User: The target is a DUF317 domain-containing protein from Streptomyces: MPSLDLPTTATAAEIITAALAERDITAEFMDEPLIGAGTNTWLDISSDQTATDVDYSRPYVSLYVYTEQTDDASVDRPIESRFDSWRVVVGDGTGRERLAFTAPAPEVDPVVEYIANWLTAPQN
The starting design is a 94-residue minibinder: SFDDLSRNEKIRVVFEFFRDDYPELRERLYQLGFDASALKIKEYADGSVTIIFIFRKPNPDGTSNLVEYKIEFPKDSDDLSEIVREIRKFIDEQ

In silico complex, binder last:
């Protein structure tokens, strides 16, 4: 079995968190409180994996599924379309972020591999 | 009281306070070019709490800037109106 027996209704967050955990990578779930008309959700991953929460003054990743049809960013629902995409945003700790990597939403392994490589690359 | 709430309940109360009571504030943030926000709550050993708003503003070159704004509550504080004043101050400084 390449993964745990997750239900077919597993959210994007549940799927990728399990895959990240196989690499000893932890992520913090985030929920949009103020600006979006809908609820945006994403995962934050710290370059310091010993931290209890993400500190944006250090390098980090913000990770979500983008649904172009509805212009939504989410991880709190199942991946329903093969046309959705993972978006991996990298923050450098100075307050700047960039979109560093994308993959089709069903392709979880490339996203996990990117993040694992990012964590081992020289930075800080 | 605010201190008795779980972390998720605290986040909901702060979010609902802004979203439901201050639609003009939310519109002003949007007009200033902020396209996303996040909320973190840090609790300290002395019982104080810091609420951290994180705002994202896209730049013309396709990157984004992340701006943190922190509001500190001493132990046993229930004055949520301070949150509105501090966010208003943040907007005025932009």
């Amino acid at each position: 079995m390449p993964s745990l027996d997750l239900p077919t209704t597993a959210t994007a967050a549940e799927i990728i968190t399990a895959a990240l955990a196989e690499r000893d990578i932890t992520a913090e779930f985030m929920d949009e409180p103020l600006i979006g008309a809908g609820t945006n959700t994403w995962l934050d991953i710290s370059s310091d994996q010993t931290a209890t929460d993400v500190d944006y003054s250090r390098p980090y990743v913000s990770l979500y599924v983008y649904t172009e049809q509805t212009d939504d960013a989410s991880v709190d629902r199942p991946i329903e379309s093969r046309f959705d995409s993972w978006r991996v945003v990298v923050g450098d700790g100075t307050g700047r972020e960039r979109l560093a990597f994308t993959a089709p939403a069903p392709e979880v392994d490339p996203v996990v591999e990117y993040i694992a490589n990012w964590l081992t690359a020289p930075q800080n | 009281s605010f201190d008795d709430l779980s972390r998720n309940e605290k986040i909901r109360v702060v979010f609902e306070f802004f979203r439901d009571d201050y639609p003009e504030l939310r519109e002003r943030l949007y007009q200033l070019g902020f396209d996303a926000s996040a909320l973190k709550i840090k609790e300290y050993a002395d019982g104080s709490v810091t609420i951290i708003f994180i705002f994202r503003k896209p730049n013309p070159d396709g990157t984004s800037n992340l701006v943190e704004y922190k509001i500190e509550f001493p132990k046993d504080s229930d004055d949520l109106s301070e949150i509105v004043r501090e966010i208003r101050k943040f907007i005025d400084e932009q």
Where do they meet?

Advisor: The binder covers a greasy target loop, Pro33 to Ile35, and neighbouring aromatics, including Trp42 and Tyr56. The target's Glu28, Glu32, Arg96 and Glu97 supply charged partners. Every structure and outcome here is computed by prediction rather than measured.

User: With A36D/S37T/F53Y/E68R, would the binder hold the target more firmly?

Advisor: No, less firmly, by prediction, so the starting design remains the baseline. There, binder Ser37 hydrogen-bonds to target Glu32 and Leu34, while binder Phe53 and Glu68 rest against target Leu34 and Tyr56, respectively. The variant cannot be placed reliably, so no single mutation can be blamed.

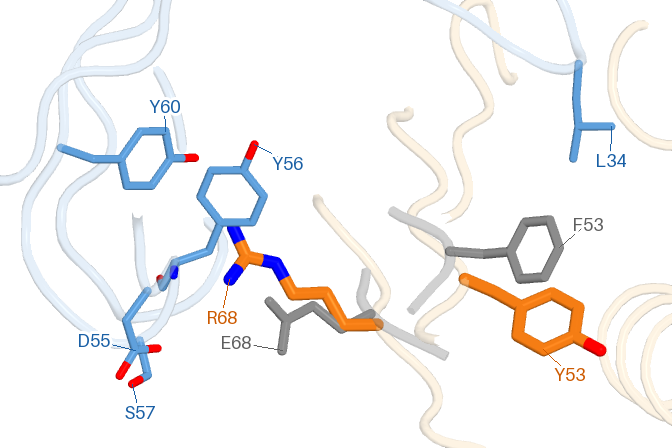
E68R and F53Y laid onto the earlier pose near target Leu34 and Tyr56, with old side chains gray, new ones orange and target residues blue. Here and below, any dashes link polar atoms that lie close in one sampled model; the text goes by what most predictions agree on, which may be fewer bonds.

User: Is D61P tolerated without loss of affinity?

Advisor: No, predicted affinity drops, and the binding position becomes uncertain. Binder Asp61 forms a salt bridge from its loop to target Arg96. Proline removes the charge and restricts the backbone, and either could explain the loss.

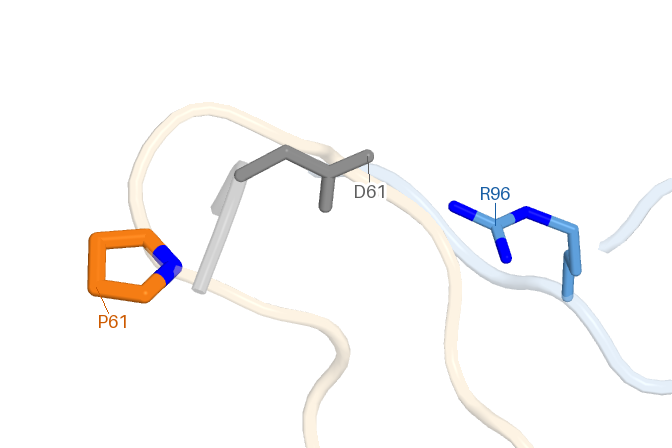
D61P laid onto the earlier pose beside target Arg96.

User: Is F15H/A38S/L39F/I54T harmful or helpful?

Advisor: Harmful, the prediction suggests. Binder Phe15 and Leu39 normally meet target Pro33, while binder Ala38 and Ile54 meet target Trp42 and Tyr56. Making most of these side chains more polar may weaken that packing, but there is no dependable model of the new contacts.

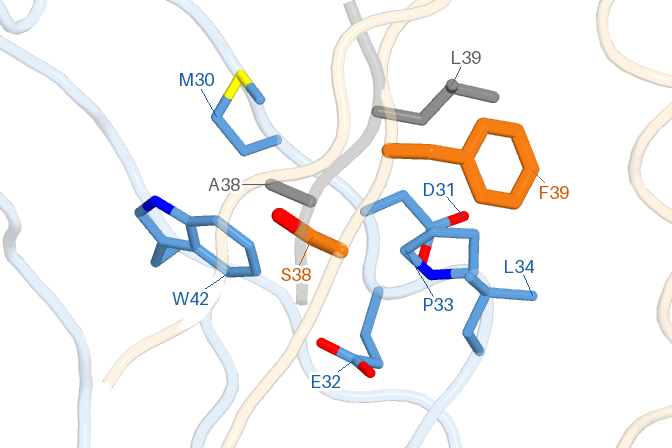
A38S and L39F overlaid on the earlier pose near target Pro33 and Trp42.

User: Does the F18K/S37D variant show enhanced affinity over the baseline?

Advisor: No, computed affinity is diminished. Binder Phe18 and Ser37 both engage target Leu34. The variant has no settled placement, but charges plausibly suit this greasy loop poorly, and aspartate could also repel target Glu32.

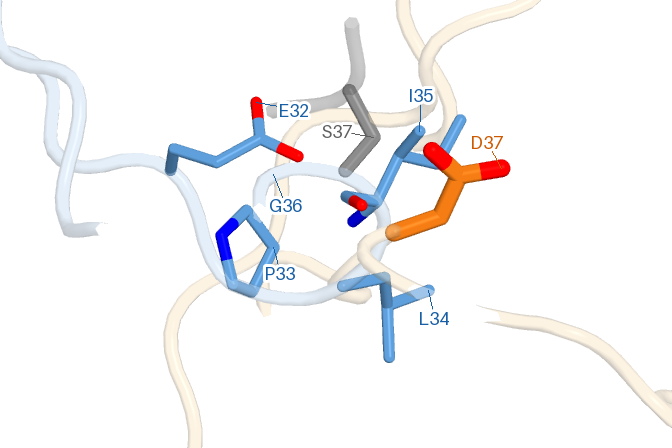
S37D overlaid on the earlier pose beside target Glu32, Leu34 and Ile35.

User: After L39V, does the binder bind more or less avidly?

Advisor: Apparently neither; predicted binding looks unchanged, and the baseline stays. The shorter side chain, on the binder's first strand, gives up target Pro33. Elsewhere, binder Ser64 gains a hydrogen bond to target Glu97 and binder Arg56 loses one to target Ser62, so the changes may offset each other.

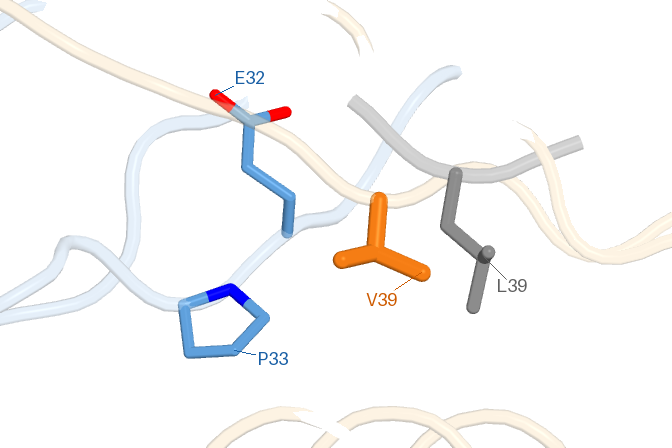
L39V beside target Glu32 and Pro33.

User: Would S37Y/A38I/S64Y give a firmer hold?

Advisor: No, a looser one is predicted. These small binder residues lie close against the target, with Ser64 pairing backbone to backbone with target Glu97. Bulkier replacements may prevent that approach, though their own contacts are unresolved.

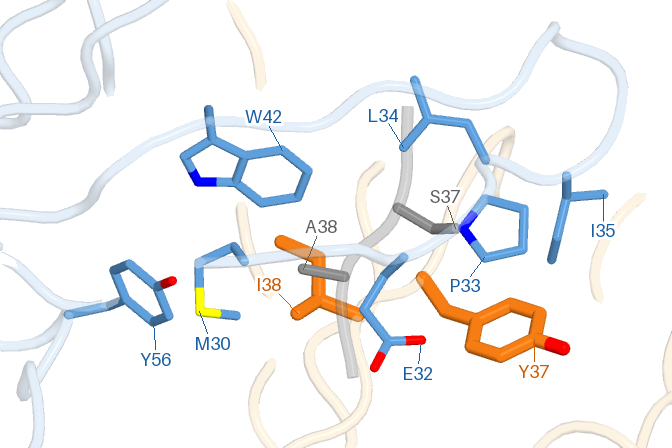
S37Y and A38I near target Glu32, Ile35 and Trp42.

User: Can the binder take F15L/R26Y/R56K/E68V without losing affinity?

Advisor: No, it is expected to lose affinity, and no reliable arrangement emerges. Binder Arg56 lies against target Trp42, hydrogen-bonds to Ser62 and pairs with Glu97, a network lysine may struggle to reproduce. However, binder Phe15 and Arg26 both touch the target loop, so replacing them could matter too.

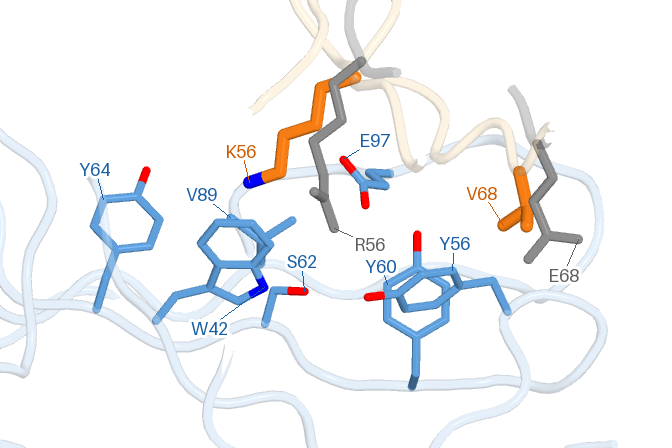
R56K and E68V laid onto the earlier pose near target Trp42, Tyr56, Ser62 and Glu97.

User: Does A36K hurt or help?

Advisor: Neither, according to the prediction, and it is not kept. Binder Ala36 only grazes target Glu32 and Ile35. Lysine also brushes target Asn40 and Ala73 but forms no salt bridge, which may be why its charge adds nothing evident.

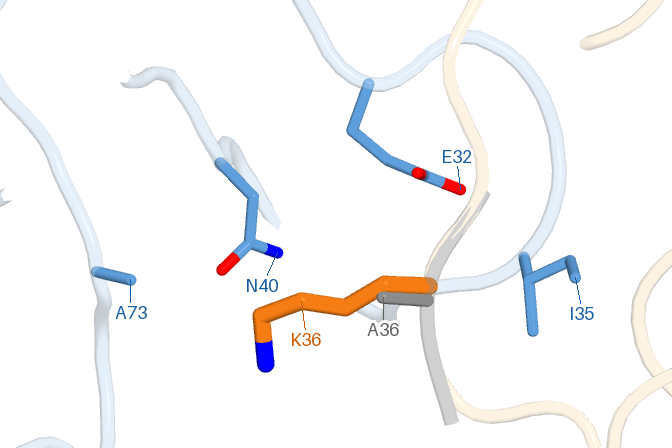
A36K near target Glu32, Ile35, Asn40 and Ala73.

User: Does R26M/S64A/E68K enhance affinity over the baseline?

Advisor: No, modelled affinity is diminished. Binder Arg26, Ser64 and Glu68 contact target Leu34, Glu97 and Tyr56, respectively. Alanine could in principle keep serine's backbone hydrogen bond, and without a trustworthy placement, the contacts do not explain the loss.

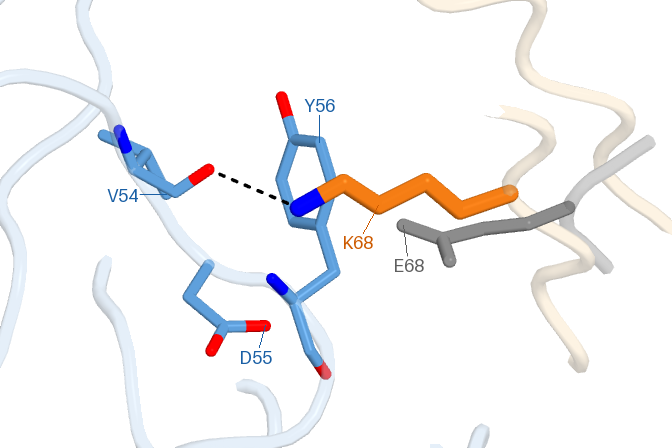
E68K near target Val54, Asp55 and Tyr56.

User: After D35R/A36S/S37A/L39V, is binding more or less avid?

Advisor: More avid, by prediction, and this variant becomes the baseline. On the binder's first strand, Ser36 gains a hydrogen bond to target Glu32, while Ala37 loses serine's hydrogen bonds but stays against target Ile35. Binder Arg35 and Val39 make only glancing contact. Binder Tyr30 now meets target Ile35 and Gly36, and binder Phe53 leaves target Leu34. The loop may sit more comfortably, but the credit belongs to the group.

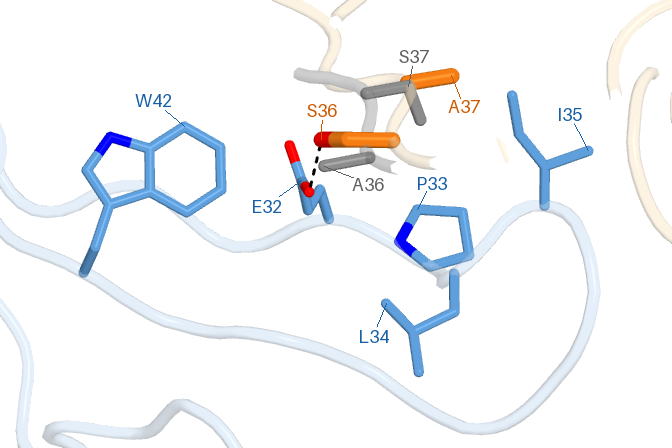
S37A and A36S beside target Glu32, Leu34 and Ile35.

User: Would adding R7K/F18L/E68V make the hold firmer?

Advisor: Yes, firmer in the prediction, and all three carry forward. Binder Val68 keeps glutamate's contact with target Tyr56, and a nonpolar side chain may suit that ring. In the binder's first helix, Leu18 just skims target Leu34 and Lys7 has no consistent partner, so the contacts explain little of the gain.

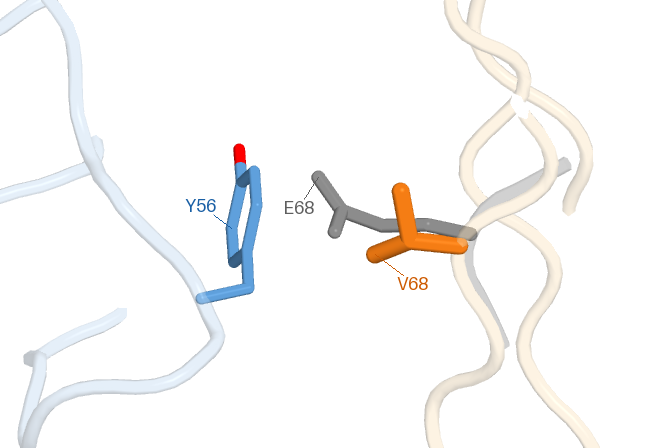
E68V beside target Tyr56.

User: Is F34S/R56Y tolerated with affinity intact?

Advisor: No, predicted affinity falls sharply, and the binder has no clear position. Binder Phe34 only brushes target Ile35, whereas binder Arg56 forms a salt bridge to target Glu97 that tyrosine cannot make. That is a likely cause, although losing the phenylalanine could also disturb the binder's fold.

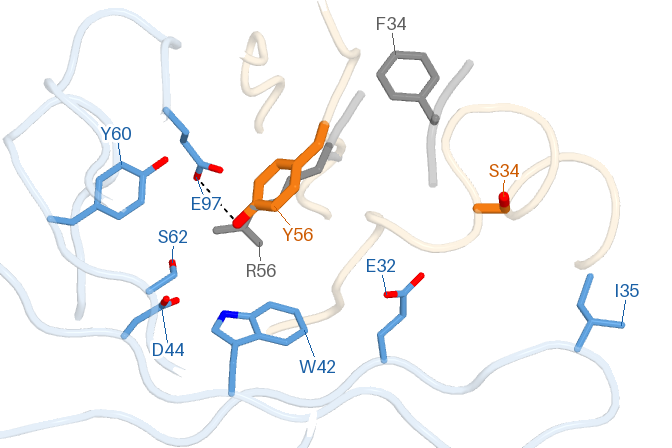
R56Y and F34S with target Ile35, Trp42, Ser62 and Glu97.

User: Is L29M/K42N/S64R harmful or helpful?

Advisor: Harmful, as modelled. Binder Arg64 gains a salt bridge to target Glu97, but positions 26 and 29 in the binder's second helix lose hold of target Ile35. Binder position 42 stays marginal. The new charge pair apparently cannot make up for the lost contacts.

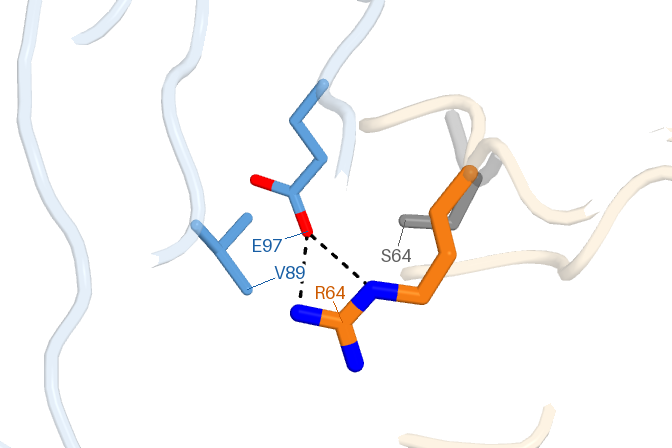
S64R near target Val89 and Glu97.

User: Does the F15L/R26Q/S36N/A38I variant have higher affinity than the baseline?

Advisor: No, its computed affinity is lower. Binder Ile38 spreads onto target Met30, Asp31 and Glu32. Yet binder Leu15 loses phenylalanine's packing against target Pro33 and Leu34, and binder Gln26 lacks arginine's hydrogen bond to the backbone of target Ile35. Those losses may outweigh the added contact.

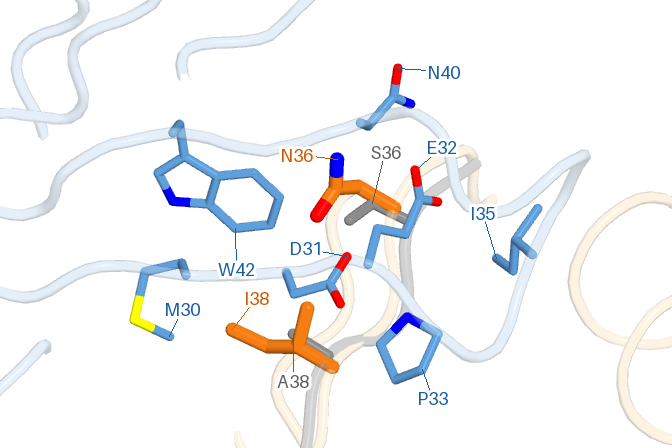
A38I and S36N near target Met30, Glu32, Asn40 and Trp42.

User: With V39W, does the binder bind more or less avidly?

Advisor: Less avidly, the prediction suggests. Tryptophan reaches target Pro33, where valine hardly touches the target at all. However, binder Phe15 loses target Leu34, and binder Ser64 loses a hydrogen bond to target Glu97. The large ring may displace more useful contacts.

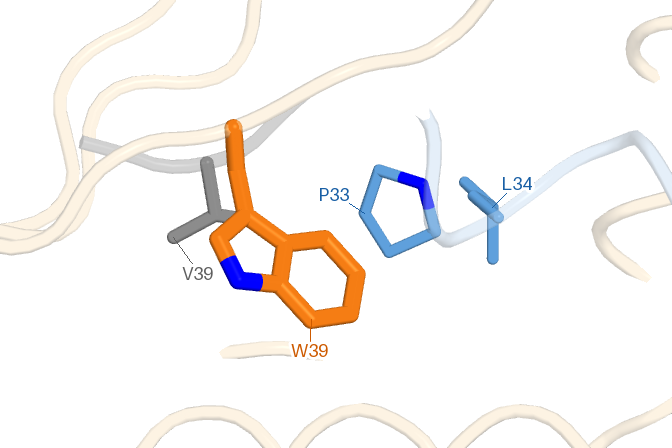
V39W beside target Pro33 and Leu34.

User: Would A37V/I54Q/R56H tighten the binder's hold?

Advisor: No, the predicted hold is far weaker, with no credible placement. Valine adds bulk where binder Ala37 meets the target loop, glutamine puts a polar group by target Tyr56, and histidine lacks arginine's reach and dependable charge for target Glu97. Any of these could contribute.

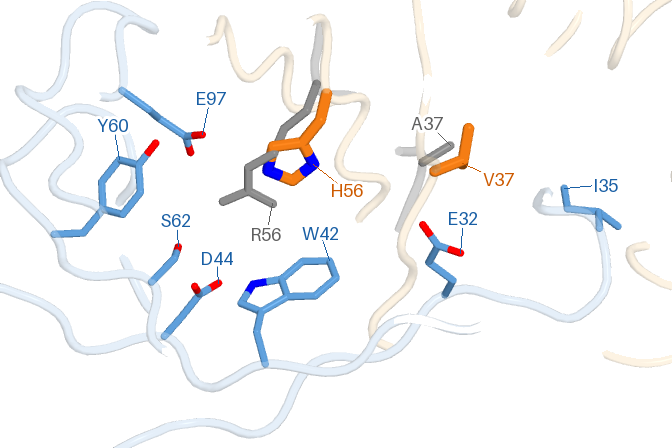
A37V and R56H with target Glu32, Ile35, Ser62 and Glu97.

User: Is Y30F/A37S/I54L tolerated without loss of affinity?

Advisor: Yes, with predicted affinity about unchanged, so the baseline stays. Binder Ser37 adds hydrogen bonds to the backbone of target Leu34 and Ile35, binder Leu54 keeps the contact with target Tyr56, and binder Phe30 loses only a faint touch on target Ile35. These conservative swaps seem to preserve the fit.

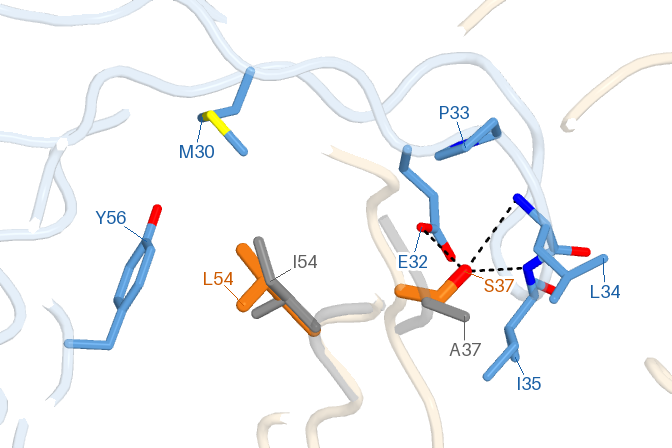
A37S and I54L near target Leu34, Ile35 and Tyr56.

User: Is F15Y harmful or helpful?

Advisor: Helpful, by prediction, and it joins the baseline. The ring, on the binder's first helix, still lies against target Pro33 and Leu34, and tyrosine adds a hydrogen bond to the backbone of target Asp31. Binder Arg26 also picks up target Leu34. This lone mutation earns the credit, probably because its hydroxyl finds a partner without sacrificing the ring's packing.

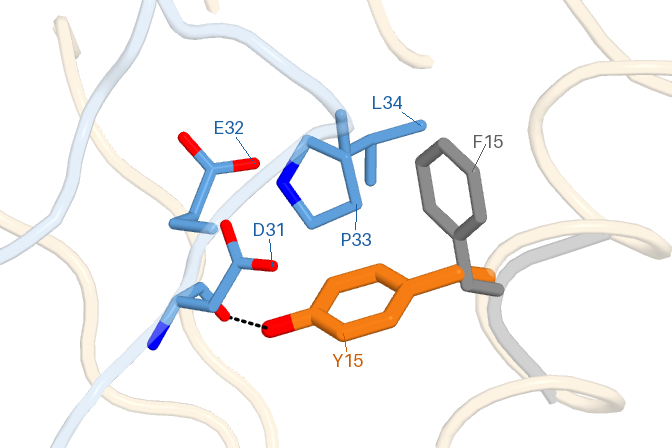
F15Y beside target Asp31, Pro33 and Leu34.

User: Does the S64T/V68S variant show enhanced affinity over that baseline?

Advisor: Yes, computed affinity is enhanced, and both mutations are kept. On the binder's third strand, Thr64 retains the backbone pairing with target Glu97 and trades serine's additional hydrogen bond for packing. Binder Ser68 only grazes target Tyr56, so valine's contact there seems dispensable. Threonine's liking for strands may help, but neither mutation is tested alone.

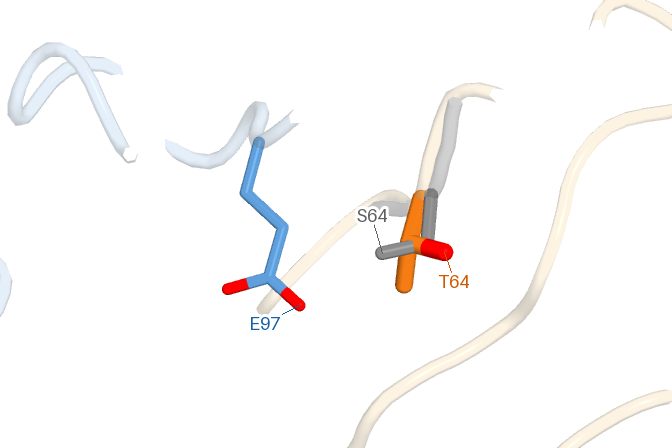
S64T beside target Glu97.

User: Which design comes out best overall?

Advisor: The one that includes S64T/V68S: SFDDLSKNEKIRVVYEFLRDDYPELRERLYQLGFRSAAVKIKEYADGSVTIIFIFRKPNPDGTTNLVSYKIEFPKDSDDLSEIVREIRKFIDEQ
Relative to the start, it carries R7K/F15Y/F18L/D35R/A36S/S37A/L39V/S64T/E68S. Its predicted binding is far better, and its interface is modelled with confidence. In this complex, binder Lys7 also forms a salt bridge with target Asp53, and binder Leu18 settles against target Leu34.

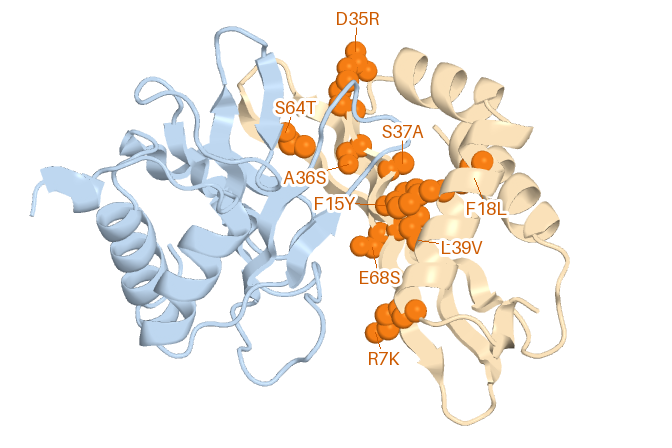
The whole final complex, with the target pale blue, the binder pale orange and side chains that differ from the start as orange spheres.

User: What does this target want from a binder?

Advisor: The predictions favor a close fit around the target loop from Pro33 to Ile35. The clearest gain is tyrosine at binder position 15, with a ring for packing and a hydroxyl for the target's backbone. Binder Leu18, Arg26 and Leu29 help cover the loop, while small side chains suit the binder's first strand: alanine or serine at 37, alanine at 38, and nothing bigger than valine or leucine at 39.

Beyond the loop, they favor keeping binder Arg56 for target Ser62 and Glu97, binder Asp61 for target Arg96, and isoleucine or leucine at binder position 54 for target Tyr56. Binder Thr64 and Leu66 pair their backbones with target Glu97 and Gly95, and binder Lys40 pairs its charge with target Glu28, though binder positions 40 and 66 are never varied.

The predictions argue directly against proline at binder position 61 and tryptophan at 39. They also disfavor replacing binder Arg56, putting anything larger than serine at 37, or making 54 polar, but those warnings are less certain because each rests on variants with several mutations.